# Fitting a nanobody to a phosphopantetheine-binding protein

How can a binder cover exposed hydrophobic side chains while satisfying the acidic groups beside them? This largely helical site on a phosphopantetheine-binding protein from Streptomyces lincolnensis presents both. All structures and binding outcomes here are computed, not measured.

Target sequence: MDREFVEVVSSHLPFLNGRTLTASSSLRELGLDSMRSIDLLFALEDTFGASLPDEDLNDATFATAGSLWQALNAARTAAGAAGTAETAGSGT

Starting nanobody: QVQLVESGGGLVRTGGSLRLSCAASGSGVLILLTKWYRQAPGLQREWIATIGIFPEDNYASSVEGRFTGSRENEETVYLYLNNLEPEDTAVYYCEVITRRSGETYWGQGTQVTVSS

Computed backbone of the complex, before any changes:
Amino acid sequence: MDREFVEVVSSHLPFLNGRTLTASSSLRELGLDSMRSIDLLFALEDTFGASLPDEDLNDATFATAGSLWQALNAARTAAGAAGTAETAGSGT
Amino acid sequence: QVQLVESGGGLVRTGGSLRLSCAASGSGVLILLTKWYRQAPGLQREWIATIGIFPEDNYASSVEGRFTGSRENEETVYLYLNNLEPEDTAVYYCEVITRRSGETYWGQGTQVTVSS
């Protein structure tokens, strides 16, 4: 998993307690509730310049750090192909 | 632009039931989270339920076991009010967070009146 991804996700997990986030880490068990999930979603999308498809906004995607990274990375790859010229500032 | 409409309020007797609806309309609106509140005359607005697309629903202790939320589809959430008591009389509001902006939106409220 990308280092920046791990940093952002870890900052939203109140029960991580300094432990290392792994791909199999359960986000709910580490304190990710509905509101934190929304905050994390928007933080990741802002950080990586990507947007998860609506069909990926579900419980399975947010179950583990690995599943969330895979969805984000796929969306990031698609956004990179489509939006290479739109990196100048907050044009959202 | 997002438009939010609450509906389903009305007058019922003690022990009755109502289904409130919170519907967002606009192009491609996906509700990520719905919070239900109520406000009785002269009182502060009180949080009563949170219904999301993620796996947990939460309820205030004053309504737990009597009120149940469900997500009907991407644009509509219901709140089922059962075993209503006169103390449940209030204007009920939904507040949604949508996919589009992450900003919150409020409806106009729907009046629930419970008679003895």

Numbering is sequential along each chain rather than following an antibody scheme. Substitutions are always in the binder, and each candidate modifies the running best, initially the starting nanobody.

## Candidate 1

What do L30M and L32F do in CDR1?

Prediction: Binding is weaker. The original leucines contact target Asp54 (from position 30) and Ile38 and Phe42 (from 32). The replacements stay hydrophobic, but the candidate cannot be placed reliably, leaving the cause unclear.

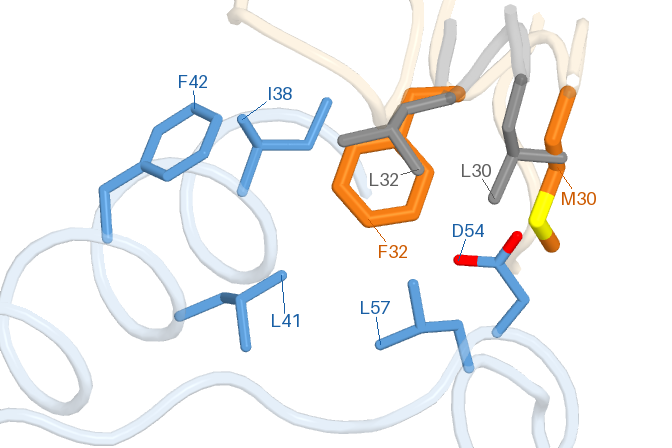
L32F and L30M near target Ile38, Phe42 and Asp54, with old side chains gray, new ones orange and target residues blue. These views use one predicted model apiece and draw its polar contacts as dashes; some don't hold up in repeat predictions, and the text doesn't count them.

## Candidate 2

How do L30Q, L32P, L33E and F54L fare?

Prediction: The candidate comes out far behind, with an uncertain pose. Binder Leu32 and Leu33 cover target Ile38, so proline and a charged glutamate may suit that surface poorly. Binder Phe54, against target Ser37 and Phe62, also changes, spreading the blame.

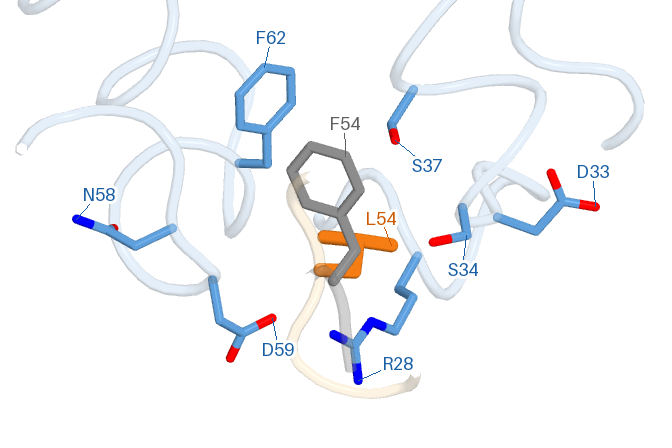
F54L near target Ser37 and Phe62.

## Candidate 3

What follows from E56R and R99M?

Prediction: The pair is computed to be very unfavorable, and no dependable pose emerges. Binder Glu56 only grazes target Ser34, whereas Arg99 in CDR3 forms salt bridges with target Glu45 and Asp54 and hydrogen bonds to Ser51 and the Leu52 backbone. Methionine cannot reproduce this network, a plausible cost.

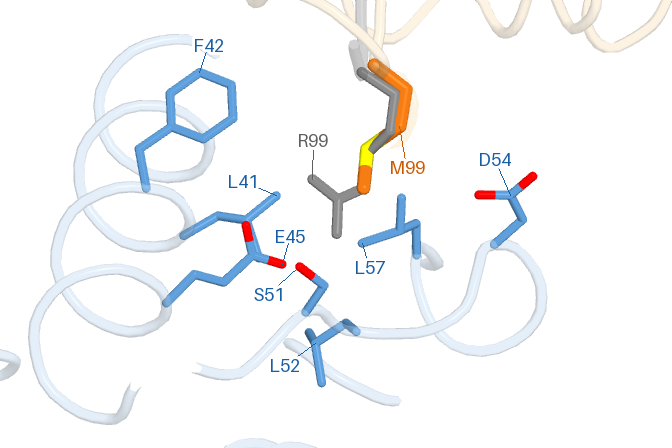
R99M near target Glu45, Ser51, Leu52 and Asp54.

## Candidate 4

What is the effect of L32D with F54Y?

Prediction: They are expected to reduce affinity sharply. The new geometry is unresolved, but aspartate puts charge where leucine covers target Ile38 and Phe42, probably a poor exchange. Tyrosine's added hydroxyl cannot be judged separately.

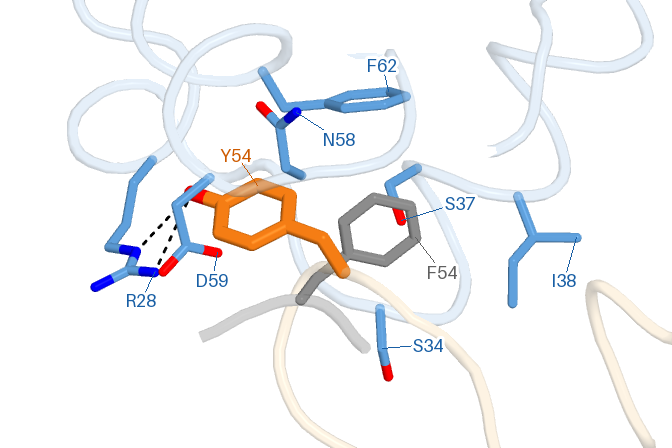
F54Y near target Ser37 and Phe62.

## Candidate 5

Where do L30V and T98R lead?

Prediction: This candidate falls behind. Valine shortens the side chain touching target Asp54, and arginine replaces a threonine that brushes target Phe42. With no trustworthy pose, contacts cannot explain the loss.

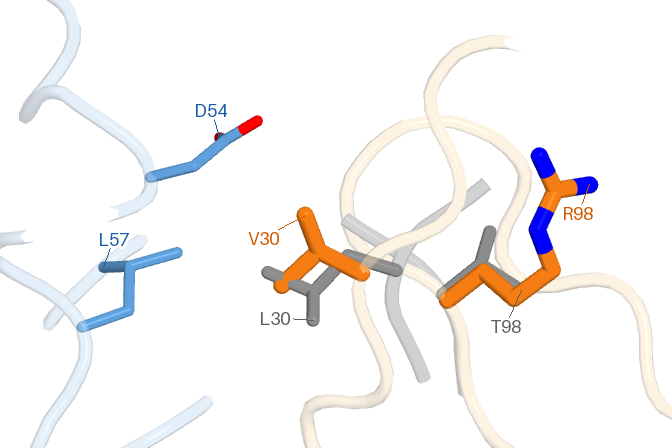
L30V and T98R, with target Asp54 and Leu57.

## Candidate 6

How does the set L32S, L33S, I53L and E56Q compare?

Prediction: Binding is much weaker, and the placement is doubtful. Two small polar serines probably cover target Ile38 less well than the leucines do. The CDR2 changes, beside target Leu57 and Ser34, may also contribute.

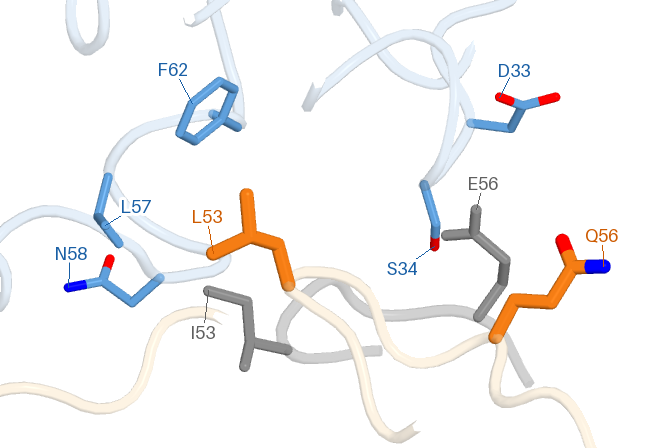
I53L and E56Q near target Ser34 and Leu57.

## Candidate 7

What happens with L33T and E56S?

Prediction: The pair is predicted to be harmful, with no reliable pose. Binder Glu56 has little contact to lose, so reduced hydrophobic coverage of target Ile38 by threonine is a tentative explanation.

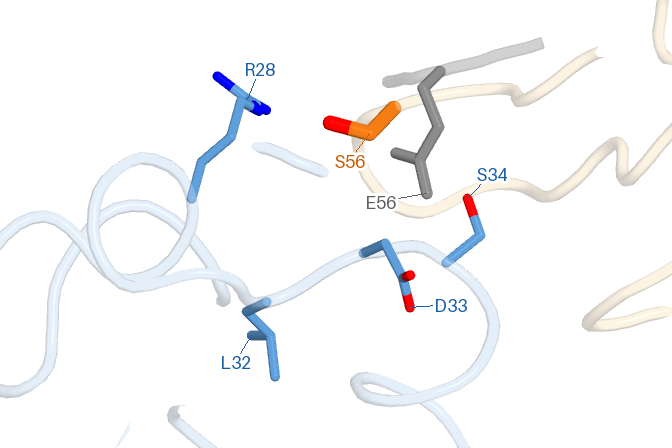
E56S near target Arg28, Asp33 and Ser34.

## Candidate 8

What about L30K, L32F, R99K and G102Y?

Prediction: The candidate trails the starting design, which remains the running best. Lysine keeps the charge at binder position 99 but lacks arginine's broad hydrogen-bonding group. An unsettled pose and three other changes, near target Asp54 and Phe42, make that explanation speculative.

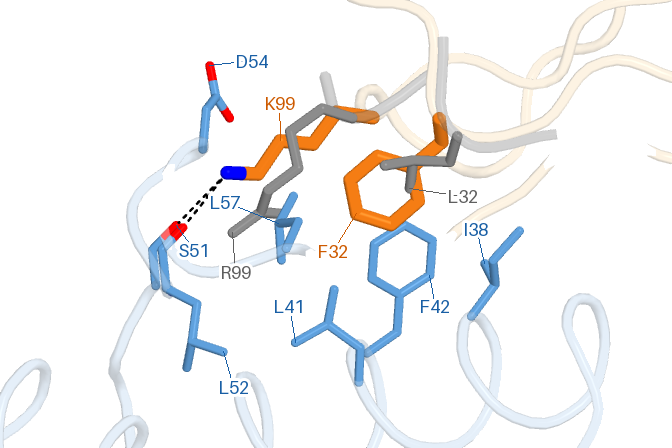
R99K and L32F near target Ile38, Phe42 and Asp54.

## Candidate 9

How does the interface respond to F54I and G102R?

Prediction: Binding is much stronger, making this the running best. Binder Ile54 retains phenylalanine's contacts with target Ser37 and Phe62, adds Leu57 and Asn58, and hydrogen-bonds through its backbone to Ser34. Where glycine hardly reaches the target, Arg102 lies against Phe42 and forms a salt bridge with Asp46.

Binder Glu56 and Asp57 also gain hydrogen bonds to target Ser34, while contacts with target Arg28 and Met35 disappear. Better CDR2 seating and charge pairing could both contribute.

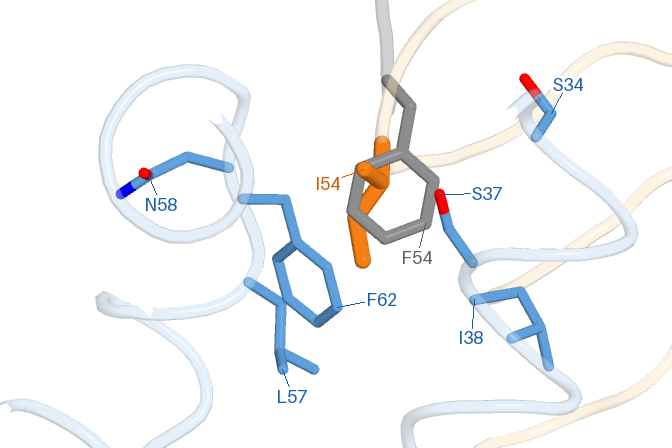
F54I near target Ser34, Ser37, Leu57, Asn58 and Phe62.

## Candidate 10

What comes of P55F, N58E, I97T and S101T?

Prediction: The candidate comes out ahead and becomes the running best. Binder Pro55 contacts only target Asp59; Phe55 also reaches Arg28, Leu32, Asp33, Ser37 and Phe62, and adds a backbone hydrogen bond to Asp59. This broader coverage is the likeliest benefit, though it is not isolated.

Binder Glu58 brings a like charge near target Asp33, Thr97 keeps isoleucine's contact with target Phe42, and Thr101 makes no lasting contact. Elsewhere, binder Lys35 gains contact with target Met35, while two backbone hydrogen bonds to target Ser34 are lost.

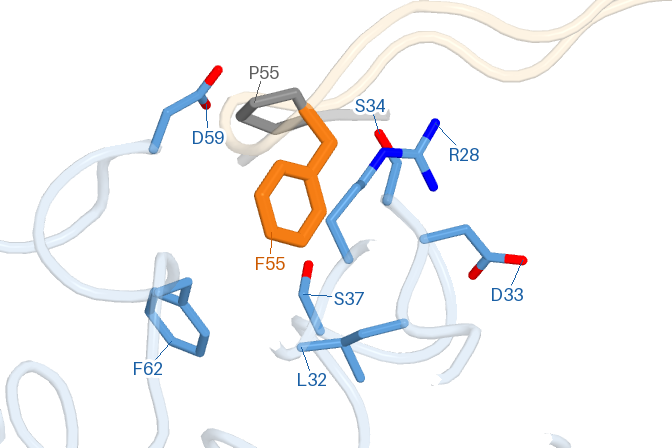
P55F near target Arg28, Leu32, Asp33, Asp59 and Phe62.

## Candidate 11

What do F55L and R102V change?

Prediction: They are expected to reduce affinity. Binder Leu55 loses the ring's contacts with target Arg28 and Phe62. Val102 still touches target Phe42 but gives up arginine's salt bridges, which in the running best reach Glu45 and Asp46. Either loss could matter.

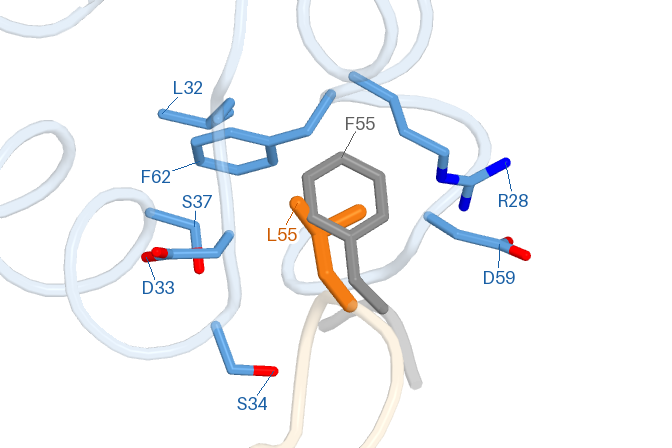
F55L near target Arg28, Asp59 and Phe62.

## Candidate 12

How do L30F, K35R, I54V and F55H perform?

Prediction: Binding is weaker. Binder Val54 loses target Ser34, Ser37 and Leu57, while His55 gains a hydrogen bond to the Phe62 backbone but loses Arg28 and Ser37. Phe30 adds target Leu57 and Arg35 keeps target Met35, apparently too little to offset the thinner CDR2 packing.

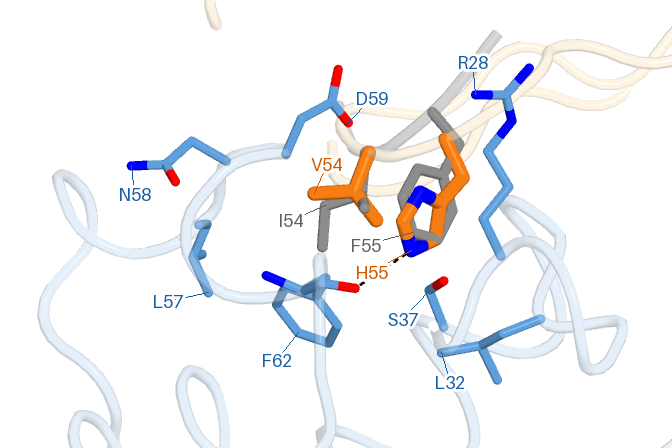
F55H and I54V near target Arg28, Ser37, Leu57 and Phe62.

## Candidate 13

What results from D57P and R100S?

Prediction: The pair is predicted to be helpful and joins the running best. Neither position holds a steady target contact before or after, so contacts do not explain the gain. Proline might stiffen CDR2, but that is conjecture.

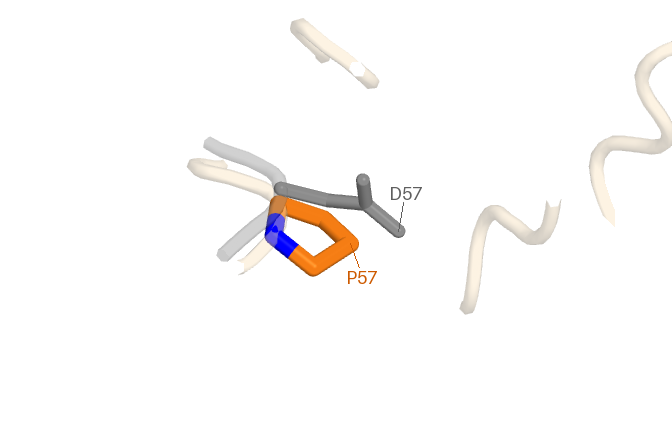
D57P, with no target residue close enough to be drawn.

## Candidate 14

How do F55G and T101D compare?

Prediction: They are computed to be unfavorable. Binder Gly55 keeps the backbone hydrogen bond to target Asp59 but none of the ring's packing, and binder Glu58 loses a salt bridge with target Arg28. Position 101 stays out of contact, so the missing ring is the likelier cause.

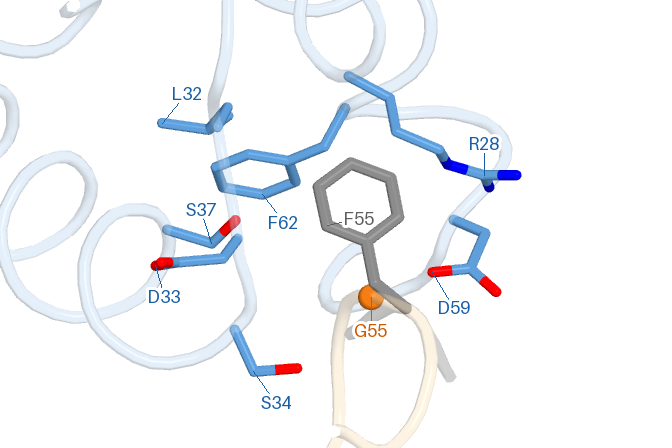
F55G near target Arg28, Leu32, Asp59 and Phe62.

## Candidate 15

What happens with L30P and I53R?

Prediction: The candidate comes out behind. Binder Pro30 nearly loses target Asp54, while Arg53 keeps isoleucine's contact with target Leu57 and adds a hydrogen bond to the Asp54 backbone. Binder Ile54 and Phe55 lose their existing backbone hydrogen bonds as others form, suggesting a less suitable CDR2 arrangement.

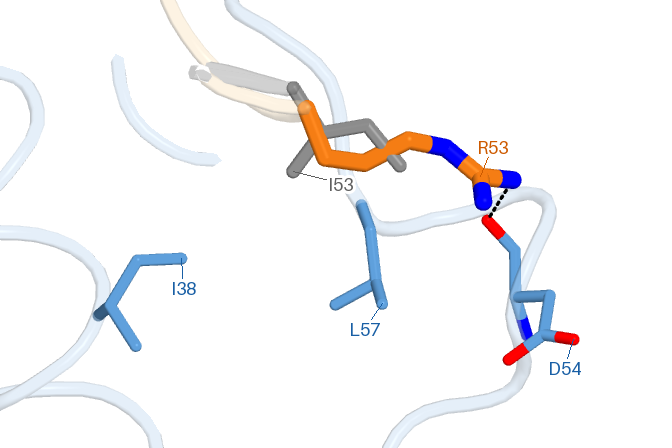
I53R near target Ile38, Asp54 and Leu57.

## Candidate 16

What do E58A and R99Y bring?

Prediction: Binding is about unchanged, and the running best stands. Binder Ala58 sheds both attraction to target Arg28 and repulsion from Asp33, which may cancel. Tyr99 loses arginine's salt bridges but lies against target Phe42, Glu45 and Leu57 and hydrogen-bonds to Glu45 and the Leu52 backbone, plausibly compensating.

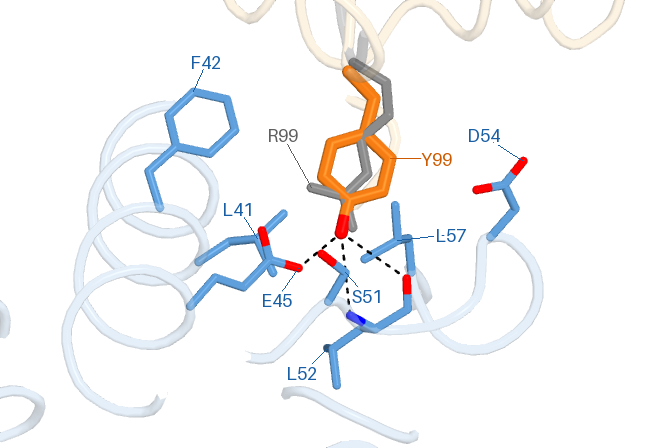
R99Y near target Phe42, Glu45, Leu52 and Leu57.

## Candidate 17

Where do I53L, E58Y, R99S and R102S lead?

Prediction: The candidate falls far behind. Binder Leu53 still contacts target Leu57, and Tyr58 touches target Asp33 but loses the Arg28 salt bridge. Ser99 makes no lasting contact, and Ser102 retains only target Phe42. Leaving target Glu45, Asp46 and Asp54 without their arginine partners probably costs most.

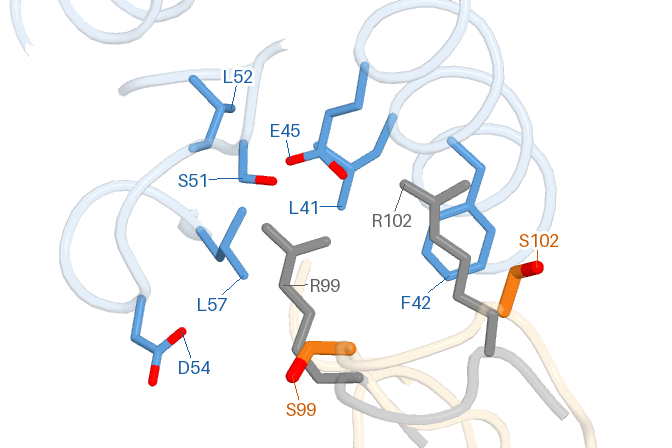
R99S and R102S near target Phe42, Glu45 and Asp54.

## The best design overall

Candidate 13 carries F54I, P55F, D57P, N58E, I97T, R100S, S101T and G102R. It has a confidently modelled interface and comes out far ahead of the start in the prediction.

Final sequence: QVQLVESGGGLVRTGGSLRLSCAASGSGVLILLTKWYRQAPGLQREWIATIGIIFEPEYASSVEGRFTGSRENEETVYLYLNNLEPEDTAVYYCEVTTRSTRETYWGQGTQVTVSS

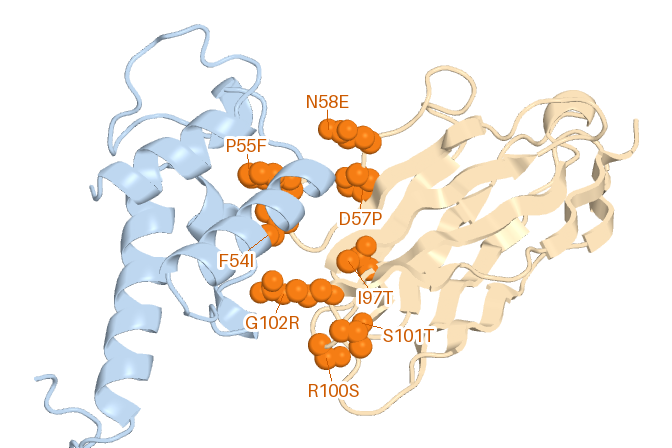
The whole final complex, with the target pale blue, the binder pale orange and side chains that differ from the start as orange spheres.

## What this target wants

Because substitutions come in groups, individual preferences are inferences. In CDR1, the predictions favor keeping leucines at binder positions 30, 32 and 33, the latter two covering target Ile38. In CDR2, they favor Ile53 against target Leu57, Ile54 against Ser37, Leu57 and Phe62, and a large hydrophobic ring at 55 reaching from target Arg28 to Phe62.

In CDR3, they favor arginines at 99 and 102, whose long side chains pack against target Leu57 and Phe42 while their charges meet Glu45, Asp46 and Asp54. Tyrosine at 99 appears tolerable, at least alongside E58A.

The predictions discourage polar or charged side chains over target Ile38, smaller replacements for binder Phe55, and short side chains at 99 and 102 that leave the target's acidic patch unpaired.